# Mutations in an antibody Fv directed at a Xanthobacter head-tail joining protein

Target, the head-tail joining protein from Xanthobacter: MDAYSAGVDLYFEDPHLGRSALYRAGGVGSGLTVTVVETRSDAEASYGQARVVAETGVFDLRVSEVSAPAEGDTLTFKGRTYVVTGAPVMNAARDVWTLTTRPS

Starting antibody Fv: VH: QVQLVQSGAEVKKPGSSVKVSCKASGGTIRILMLGWVRQAPGQGLEWVGSVFAEVEDINYARKFQGRVTITADKSSNIAYMELTSLRFEDTAVYYCARIGETRVRPYILRFKDGFDVWGQGTTVTVSS VL: QSALTQPPSASGSPGQSVTISCTGTYNDVGRLNDVSWYQQHAGKVPKLMIFEVSKRPSGVPDRFSGSKSGNTASLTVSGLQAEDEADYYCSSDIGSGADIVFGGGTKLTVL

The two are predicted to dock like this:
């Protein structure tokens, strides 16, 4: 593990941030375990009134775990299955994917 | 290696329920992917459902949806399959089985879509 | 319930080869490399013989081989031996773990 890999691994392997999920390419098969960090979109957050709970999930995962995530892939996380709904976005360091998802 | 030991045979009346247990040894139930497969007398194999407890991934065959509940108790290292509203057609041997795995990295498992370890089976007889 | 079609029986003489077919659709056989084969002797638990179409678990003799062409998977047993007499089942995962299906089974008789 080089110095840059150690940095991203510290993020994902922090037990307060990283959590197991089950990834299925195309939403099929028995899958692959991955470590994800759940993030939240602040879209629909608040407009000076009741907070709207987003139905989308936003997950980060390491490029080293899934090299080519795609729309239609699925992720089971904390008992719920999510479908990747758009093009995954790679960070500037090219070691993290951000996935926008919806409940399936 | 991983071994799966199931509870003993059961004789049940129609309309009742049965809960079959599957205890793992040589492995931790939390990170095993387990399936339940049944076989009626003289018949073929039929998938009932599966569980991967680490992420609470639970799946049921459509035929059993609404009558089956699959759970895993991580503290006892035992998985369960409960089938309710039993019918004569539910008479079968019920197997628990592990889906095979390959370690890709120290904490990453790829599941192979094949049942490579089988319990000894639990005979459930539904008769009046 | 079963979307996978197998012949109900197959036979061969010792030393011969027998091929057992497993036919489904594009979605259950053609699209993915997730076909498995199981051997079951009478009164025994099933044993995994082939996974991922063509891979053998450790301890399975290389006279058992698997392949796929289009929507048909095949198990070939070469150099038939008396102990190969058993029922053989194919299976595939056609959904998110919720649609695992088995074929109806093939009884292999060694003459």
């Amino acid at each position: 593990m080089d110095a840059y890999s150690a940095g991203v691994d510290l993020y994902f392997e922090d037990p307060h941030l990283g959590r197991s999920a089950l990834y299925r390419a195309g939403g099929v098969g028995s899958g692959l375990t991955v470590t994800v960090v759940e993030t939240r979109s602040d879209a629909e957050a608040s407009y000076g009134q009741a907070r709207v709970v987003a139905e989308t999930g936003v997950f980060d995962l390491r490029v080293s775990e899934v090299s080519a995530p795609a729309e239609g892939d699925t992720l089971t996380f904390k008992g719920r299955t999510y479908v990747v709904t758009g093009a995954p976005v790679m960070n500037a360091a090219r070691d993290v994917w951000t996935l926008t998802t919806r409940p399936s | 290696q991983v071994q799966l030991v199931q509870s003993g045979a059961e004789v049940k009346k129609p309309g009742s329920s049965v809960k079959v247990s599957c205890k793992a040894s040589g492995g931790t139930i939390r990170i095993l992917m387990l399936g339940w497969v049944r076989q009626a007398p003289g018949q073929g194999l039929e998938w009932v459902g599966s569980v991967f407890a680490e992420v609470e991934d639970i799946n049921y065959a459509r035929k059993f949806q609404g009558r089956v509940t699959i759970t895993a108790d991580k503290s006892s290292n035992i998985a369960y399959m409960e089938l309710t509203s039993l019918r004569f057609e539910d008479t079968a041997v019920y197997y628990c089985a592990r889906i095979g795995e390959t370690r890709v990295r120290p904490y990453i498992l790829r599941f192979k879509d094949g049942f490579d370890v089988w319990g000894q089976g639990t005979t459930v007889t539904v008769s009046s | 319930q079963s979307a996978l079609t197998q012949p109900p029986s197959a036979s061969g003489s010792p030393g011969q080869s027998v091929t057992i077919s497993c036919t489904g659709t594009y979605n259950d056989v053609g699209r993915l490399n997730d076909v498995s084969w199981y051997q079951q002797h009478a009164g025994k638990v099933p044993k995994l013989m082939i996974f991922e179409v063509s891979k053998r678990p450790s301890g399975v003799p290389d006279r058992f081989s698997g392949s796929k062409s289009g929507n048909t998977a095949s198990l070939t047993v070469s150099g038939l031996q008396a102990e190969d007499e058993a029922d053989y089942y194919c299976s595939s995962d056609i959904g998110s773990g919720a649609d695992i299906v088995f074929g109806g089974g093939t009884k292999l008789t060694v003459l």

The site consists of several target strands and adjoining loops, including the glycine-rich loop G26–G31. Binder residues carry the prefix VH or VL and are numbered sequentially along each chain. In the starting design, CDR-H2 lies against target S20–L22, R24, T76 and G79, CDR-H3 runs along target G29–T33 and reaches S64 and E65, and CDR-L3 meets target G29. Nothing here is measured in a laboratory: both the structures and the effects are computed predictions.

(1) The first candidate carries VH N59→Y in CDR-H2, and predicted affinity falls sharply. The asparagine only grazes target R24, yet with tyrosine the Fv cannot be placed reliably on the target. The ring may be too bulky for this edge of the site, but the contacts do not explain so large a loss. The starting sequence remains the working design.

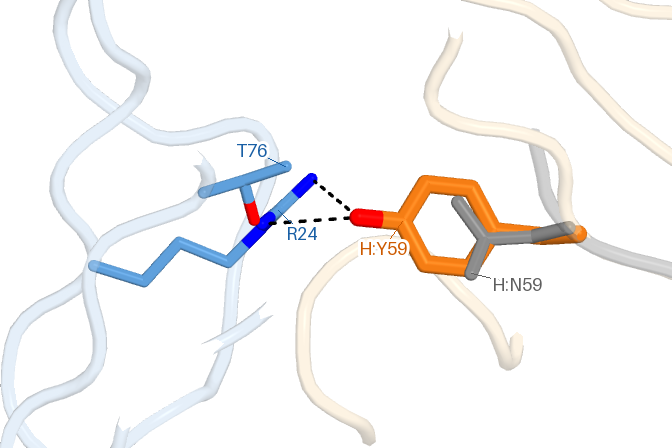
VH N59→Y beside target R24 and T76, with the old side chain in gray, the new one in orange and target residues in blue. Here and below, any dashes link polar atoms that lie close in one sampled model; the text follows the consensus of the predictions, so the two can differ.

(2) With VH F52→Y, VH V55→I, VH D113→N and VL R31→Y together, predicted affinity is much lower. In the working design, VH F52 rests on target L22 and T33, and VH V55 fits against target S20, A21 and T76. VH D113 hydrogen-bonds to target S30, while VL R31 brushes target V28. The candidate yields no dependable structure. Added bulk in CDR-H2 or the loss of the aspartate's charge could be responsible, but the mutations cannot be separated, and none is kept.

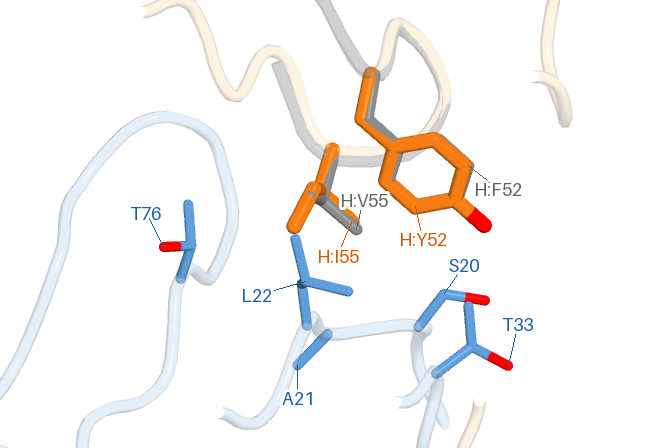
VH V55→I and VH F52→Y, overlaid on the earlier pose, with target S20, A21, L22, T33 and T76.

(3) The predicted effect of VH D57→N is strongly negative. The aspartate lies against target L22 and T76 and forms a salt bridge with target R24, whereas the candidate has no well-defined binding mode. Asparagine has nearly the same shape but no charge, which suggests that the pairing with the arginine is what matters. The aspartate stays.

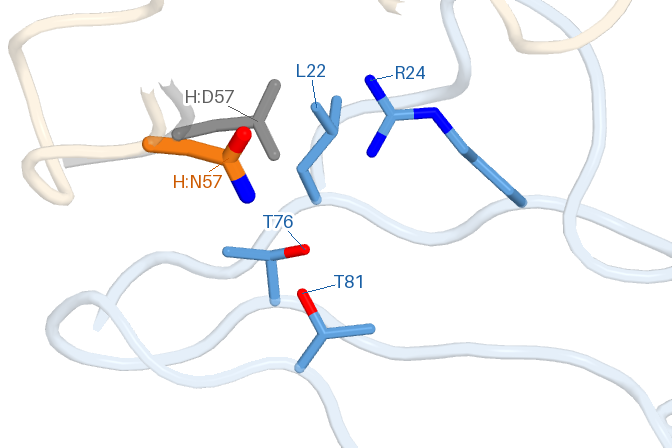
VH D57→N, overlaid on the earlier pose, among target L22, R24, T76 and T81.

(4) This candidate combines VH E56→M, VH R110→N, VH F111→Y and VL G95→Y, and its predicted affinity is far lower. Beforehand, VH E56 and VL G95 make only glancing contacts, and VH R110 leans on target L32. VH F111 is more involved, nestling against target L22, S30 and T33 and pairing its backbone with target G31. An added hydroxyl might fit poorly there, but the candidate's placement is uncertain and no mutation is isolated. All four are discarded.

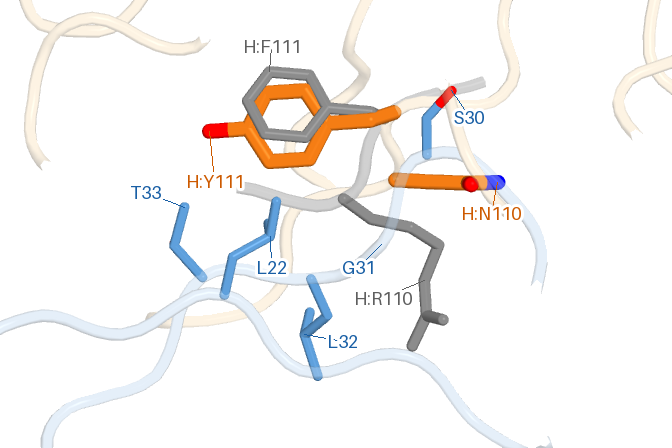
VH F111→Y and VH R110→N, overlaid on the earlier pose, with target L22 and S30–T33.

(5) Predicted affinity rises with VH L109→I in CDR-H3. Leucine and isoleucine make the same hydrogen bonds from their backbone to target T33, so the contacts do not account for the gain. A subtle change in how the loop sits along the target strand is one possibility. The candidate becomes the working design.

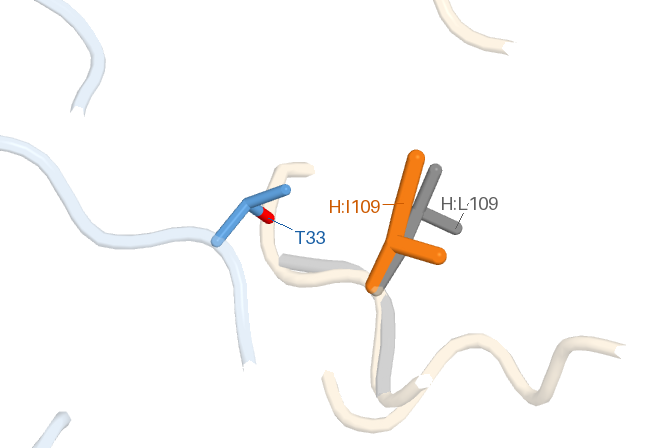
VH L109→I next to target T33.

(6) For VL D93→H in CDR-L3, the predicted effect is positive. The aspartate touches target G29 and hydrogen-bonds to its backbone. Histidine stays against target G29 but bonds to target S30 instead, while VH D113 loses its packing against that serine. The imidazole ring, which can donate or accept a hydrogen bond and offers a flat face, may suit this loop of small residues better. The mutation is carried forward.

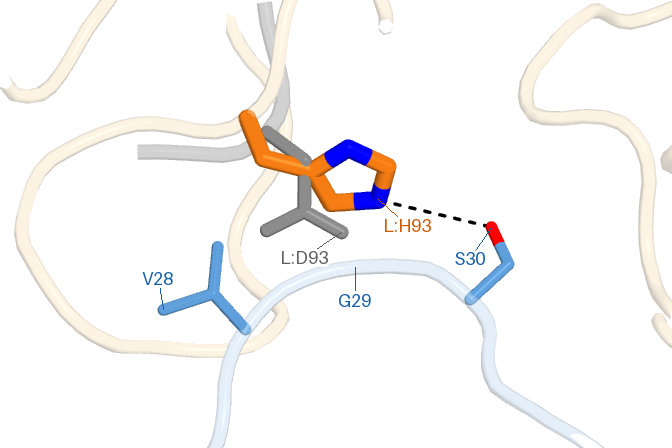
VL D93→H beside target V28, G29 and S30.

(7) VH Y107→G, VH I108→L, VL I94→A and VL I100→R are introduced together, and predicted affinity is higher. Where VH Y107 only skims target T33, the glycine hydrogen-bonds to it through the backbone, perhaps because glycine lets the loop bend more freely. VH L108 keeps the isoleucine's contacts with target L32 and E65. VL position 94 has no persistent target contact before or after, and VL R100 comes just within reach of target S30. Nearby, VL H93 moves its packing from target G29 to V28. The gain belongs to the group, and all four mutations enter the working design.

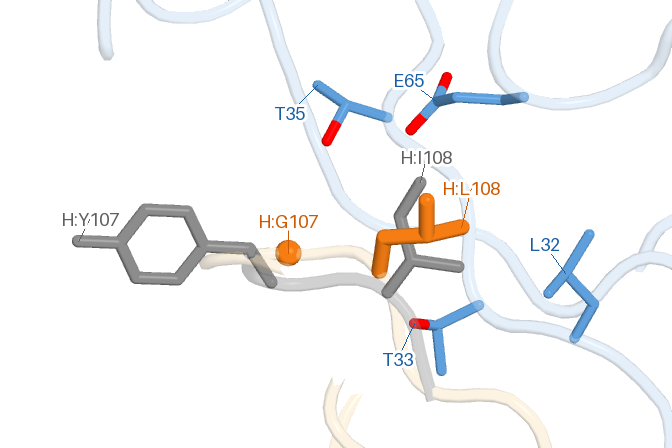
VH I108→L and VH Y107→G with target L32, T33, T35 and E65.

(8) VH R110→Y leaves predicted affinity about the same. Tyrosine lies on target L32 as arginine does, although neighboring VH L108 loses its contact with that leucine. Either an aromatic ring or the aliphatic stem of arginine appears able to cover this hydrophobic spot. The working design keeps arginine.

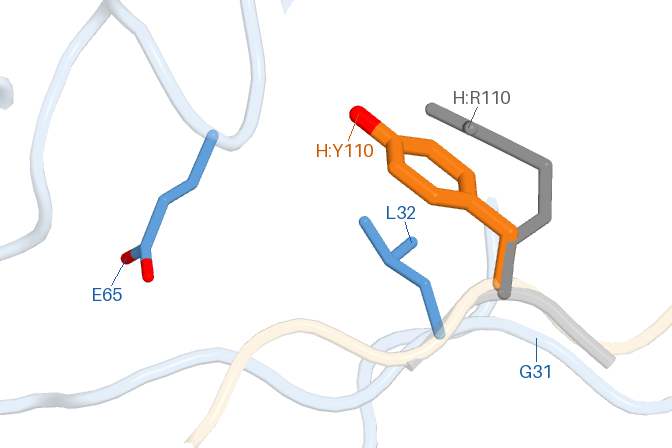
VH R110→Y near target G31, L32 and E65.

(9) The predicted effect of VL S96→F is neutral. Serine and phenylalanine both make only marginal contact with target G27 and V28, and VL H93 regains its packing against target G29. The larger side chain seems to find little extra surface to bury at this rim, and it is not adopted.

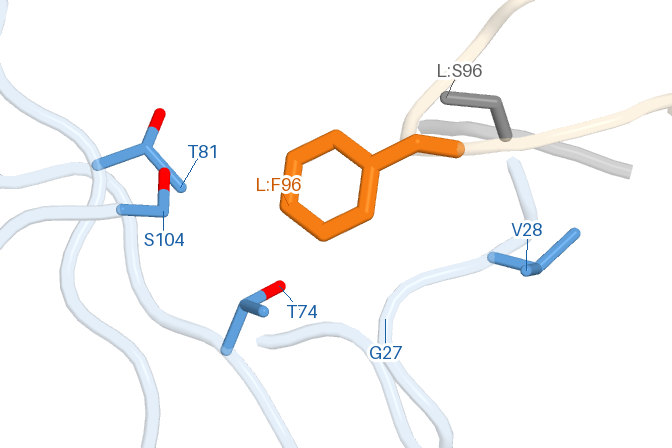
VL S96→F with target G27, V28, T74, T81 and S104.

(10) With VH D113→Y, predicted affinity falls steeply. The aspartate sits against target S30 and hydrogen-bonds to both its backbone and its side chain, whereas tyrosine holds no lasting target contact. The Fv also shifts: VH M33 parts from target L22 and S30, and VH F52 from target T33. A compact carboxylate probably anchors the target loop in a way that a bulky ring cannot. Candidate 2, which includes asparagine here, is consistent with that reading but does not isolate it. The aspartate is retained.

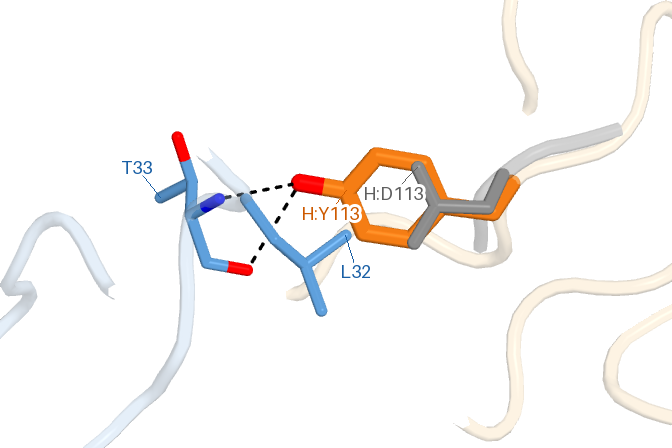
VH D113→Y, with the earlier binder overlaid on the new pose, near target L32 and T33.

(11) A candidate bearing VH D57→G, VL R31→K, VL L32→N and VL G97→F has much lower predicted affinity. VH G57 gives up the salt bridge to target R24, the hydrogen bond to T76 and most of the aspartate's packing. VL K31 lacks the arginine's bond to the backbone of target G26, and both it and VL N32 loosen their predecessors' contact with target V28. VL F97 reaches target T81 but loses the glycine's backbone bonds to target G27 and G29. New packing elsewhere, on target L22, G29 and K78, does not compensate. Candidate 3 makes the lost salt bridge a likely contributor, though the VL mutations may add to the damage. The working design is unchanged.

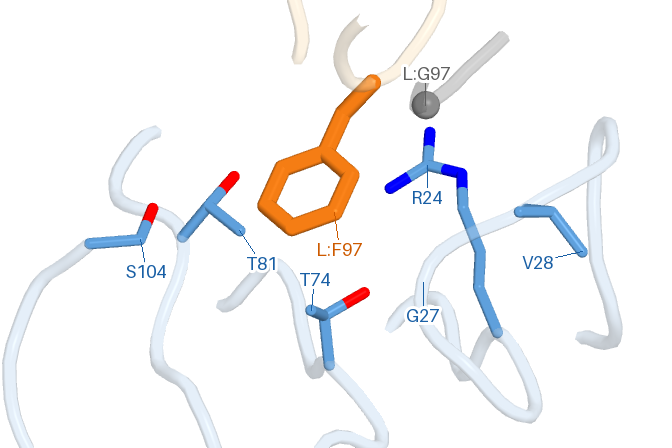
VL G97→F among target R24, G27, V28, T74, T81 and S104.

(12) Predicted affinity holds about level with VH I109→R. Arginine reproduces the backbone hydrogen bonds to target T33, along with the packing that isoleucine now makes there. Leucine, isoleucine and arginine all preserve these bonds, so the position seems to act largely through its main chain, and isoleucine's advantage over leucine remains unexplained. Isoleucine stays.

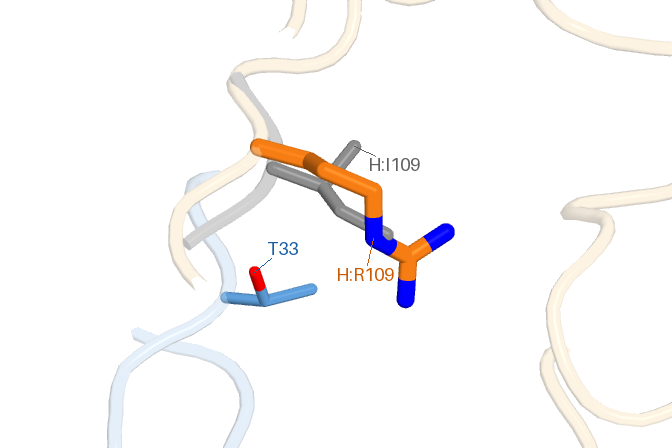
VH I109→R alongside target T33.

(13) After VL L32→D in CDR-L1, predicted affinity is essentially unchanged. The leucine's contact with target V28 disappears and aspartate forms no stable replacement, while VL H93 picks up target G29. This hydrophobic contact appears to be dispensable or easily offset. The mutation is not carried forward.

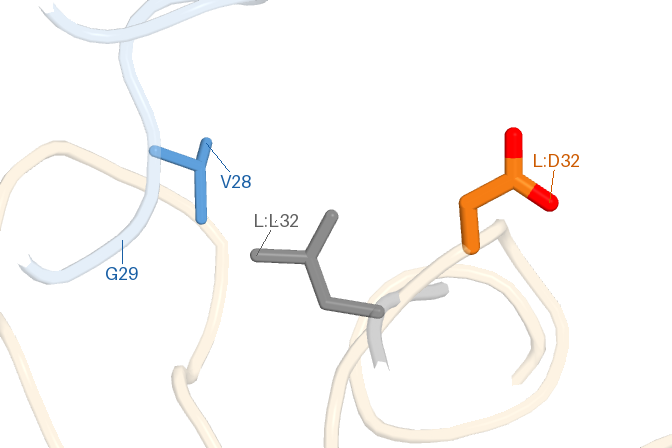
VL L32→D near target V28 and G29.

(14) VL G97→N has no appreciable predicted effect. Asparagine keeps the glycine's backbone hydrogen bonds to target G27 and G29, which are lost in candidate 11 with phenylalanine here. The position can apparently accept a side chain that leaves this pairing intact. The working design retains glycine.

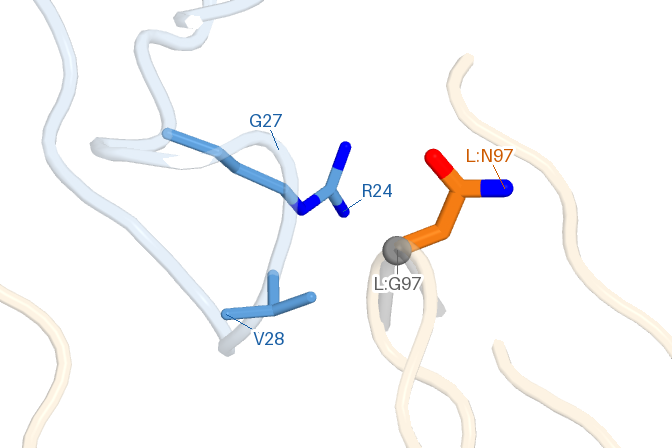
VL G97→N with target R24, G27 and V28.

The best design overall is candidate 7, which differs from the start by VH Y107→G, VH I108→L, VH L109→I, VL D93→H, VL I94→A and VL I100→R. Its predicted affinity is far higher than that of the starting design, and its interface is modelled with confidence.

Final sequence: VH: QVQLVQSGAEVKKPGSSVKVSCKASGGTIRILMLGWVRQAPGQGLEWVGSVFAEVEDINYARKFQGRVTITADKSSNIAYMELTSLRFEDTAVYYCARIGETRVRPGLIRFKDGFDVWGQGTTVTVSS VL: QSALTQPPSASGSPGQSVTISCTGTYNDVGRLNDVSWYQQHAGKVPKLMIFEVSKRPSGVPDRFSGSKSGNTASLTVSGLQAEDEADYYCSSHAGSGADRVFGGGTKLTVL

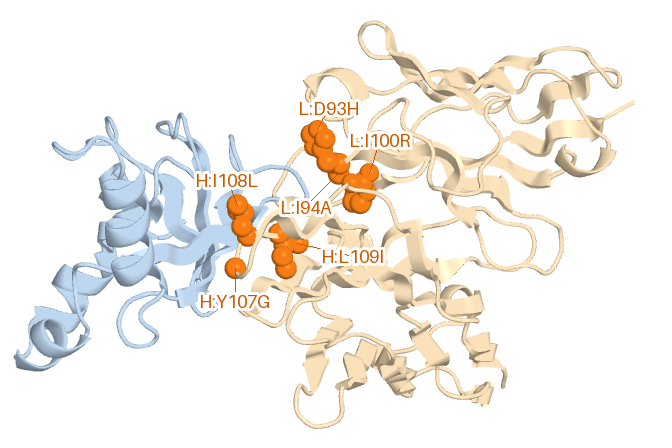
The whole final complex, with the target in pale blue, the binder in pale orange and the side chains that differ from the start as orange spheres.

Against this target, the predictions most clearly favor two short acidic side chains: VH D57, paired with target R24, and VH D113, hydrogen-bonded to target S30. Hydrophobic VH M33, F52, V55 and F111 cover the surface around target L22, although none is varied alone. The favored CDR-H3 has glycine, leucine and isoleucine at VH 107–109 and bonds to target T33 through its backbone. At the glycine-rich target loop, the predictions prefer histidine over aspartate at VL 93 and accept glycine or asparagine at VL 97, both of which maintain the backbone pairing. VH 109, VH 110, VL 32 and VL 96 tolerate quite different side chains. The changes to avoid are removing the charge at VH 57 and placing tyrosine at VH 59 or VH 113. Enlarging VH F52, V55 or F111 also looks risky, though that evidence comes only from combined mutations.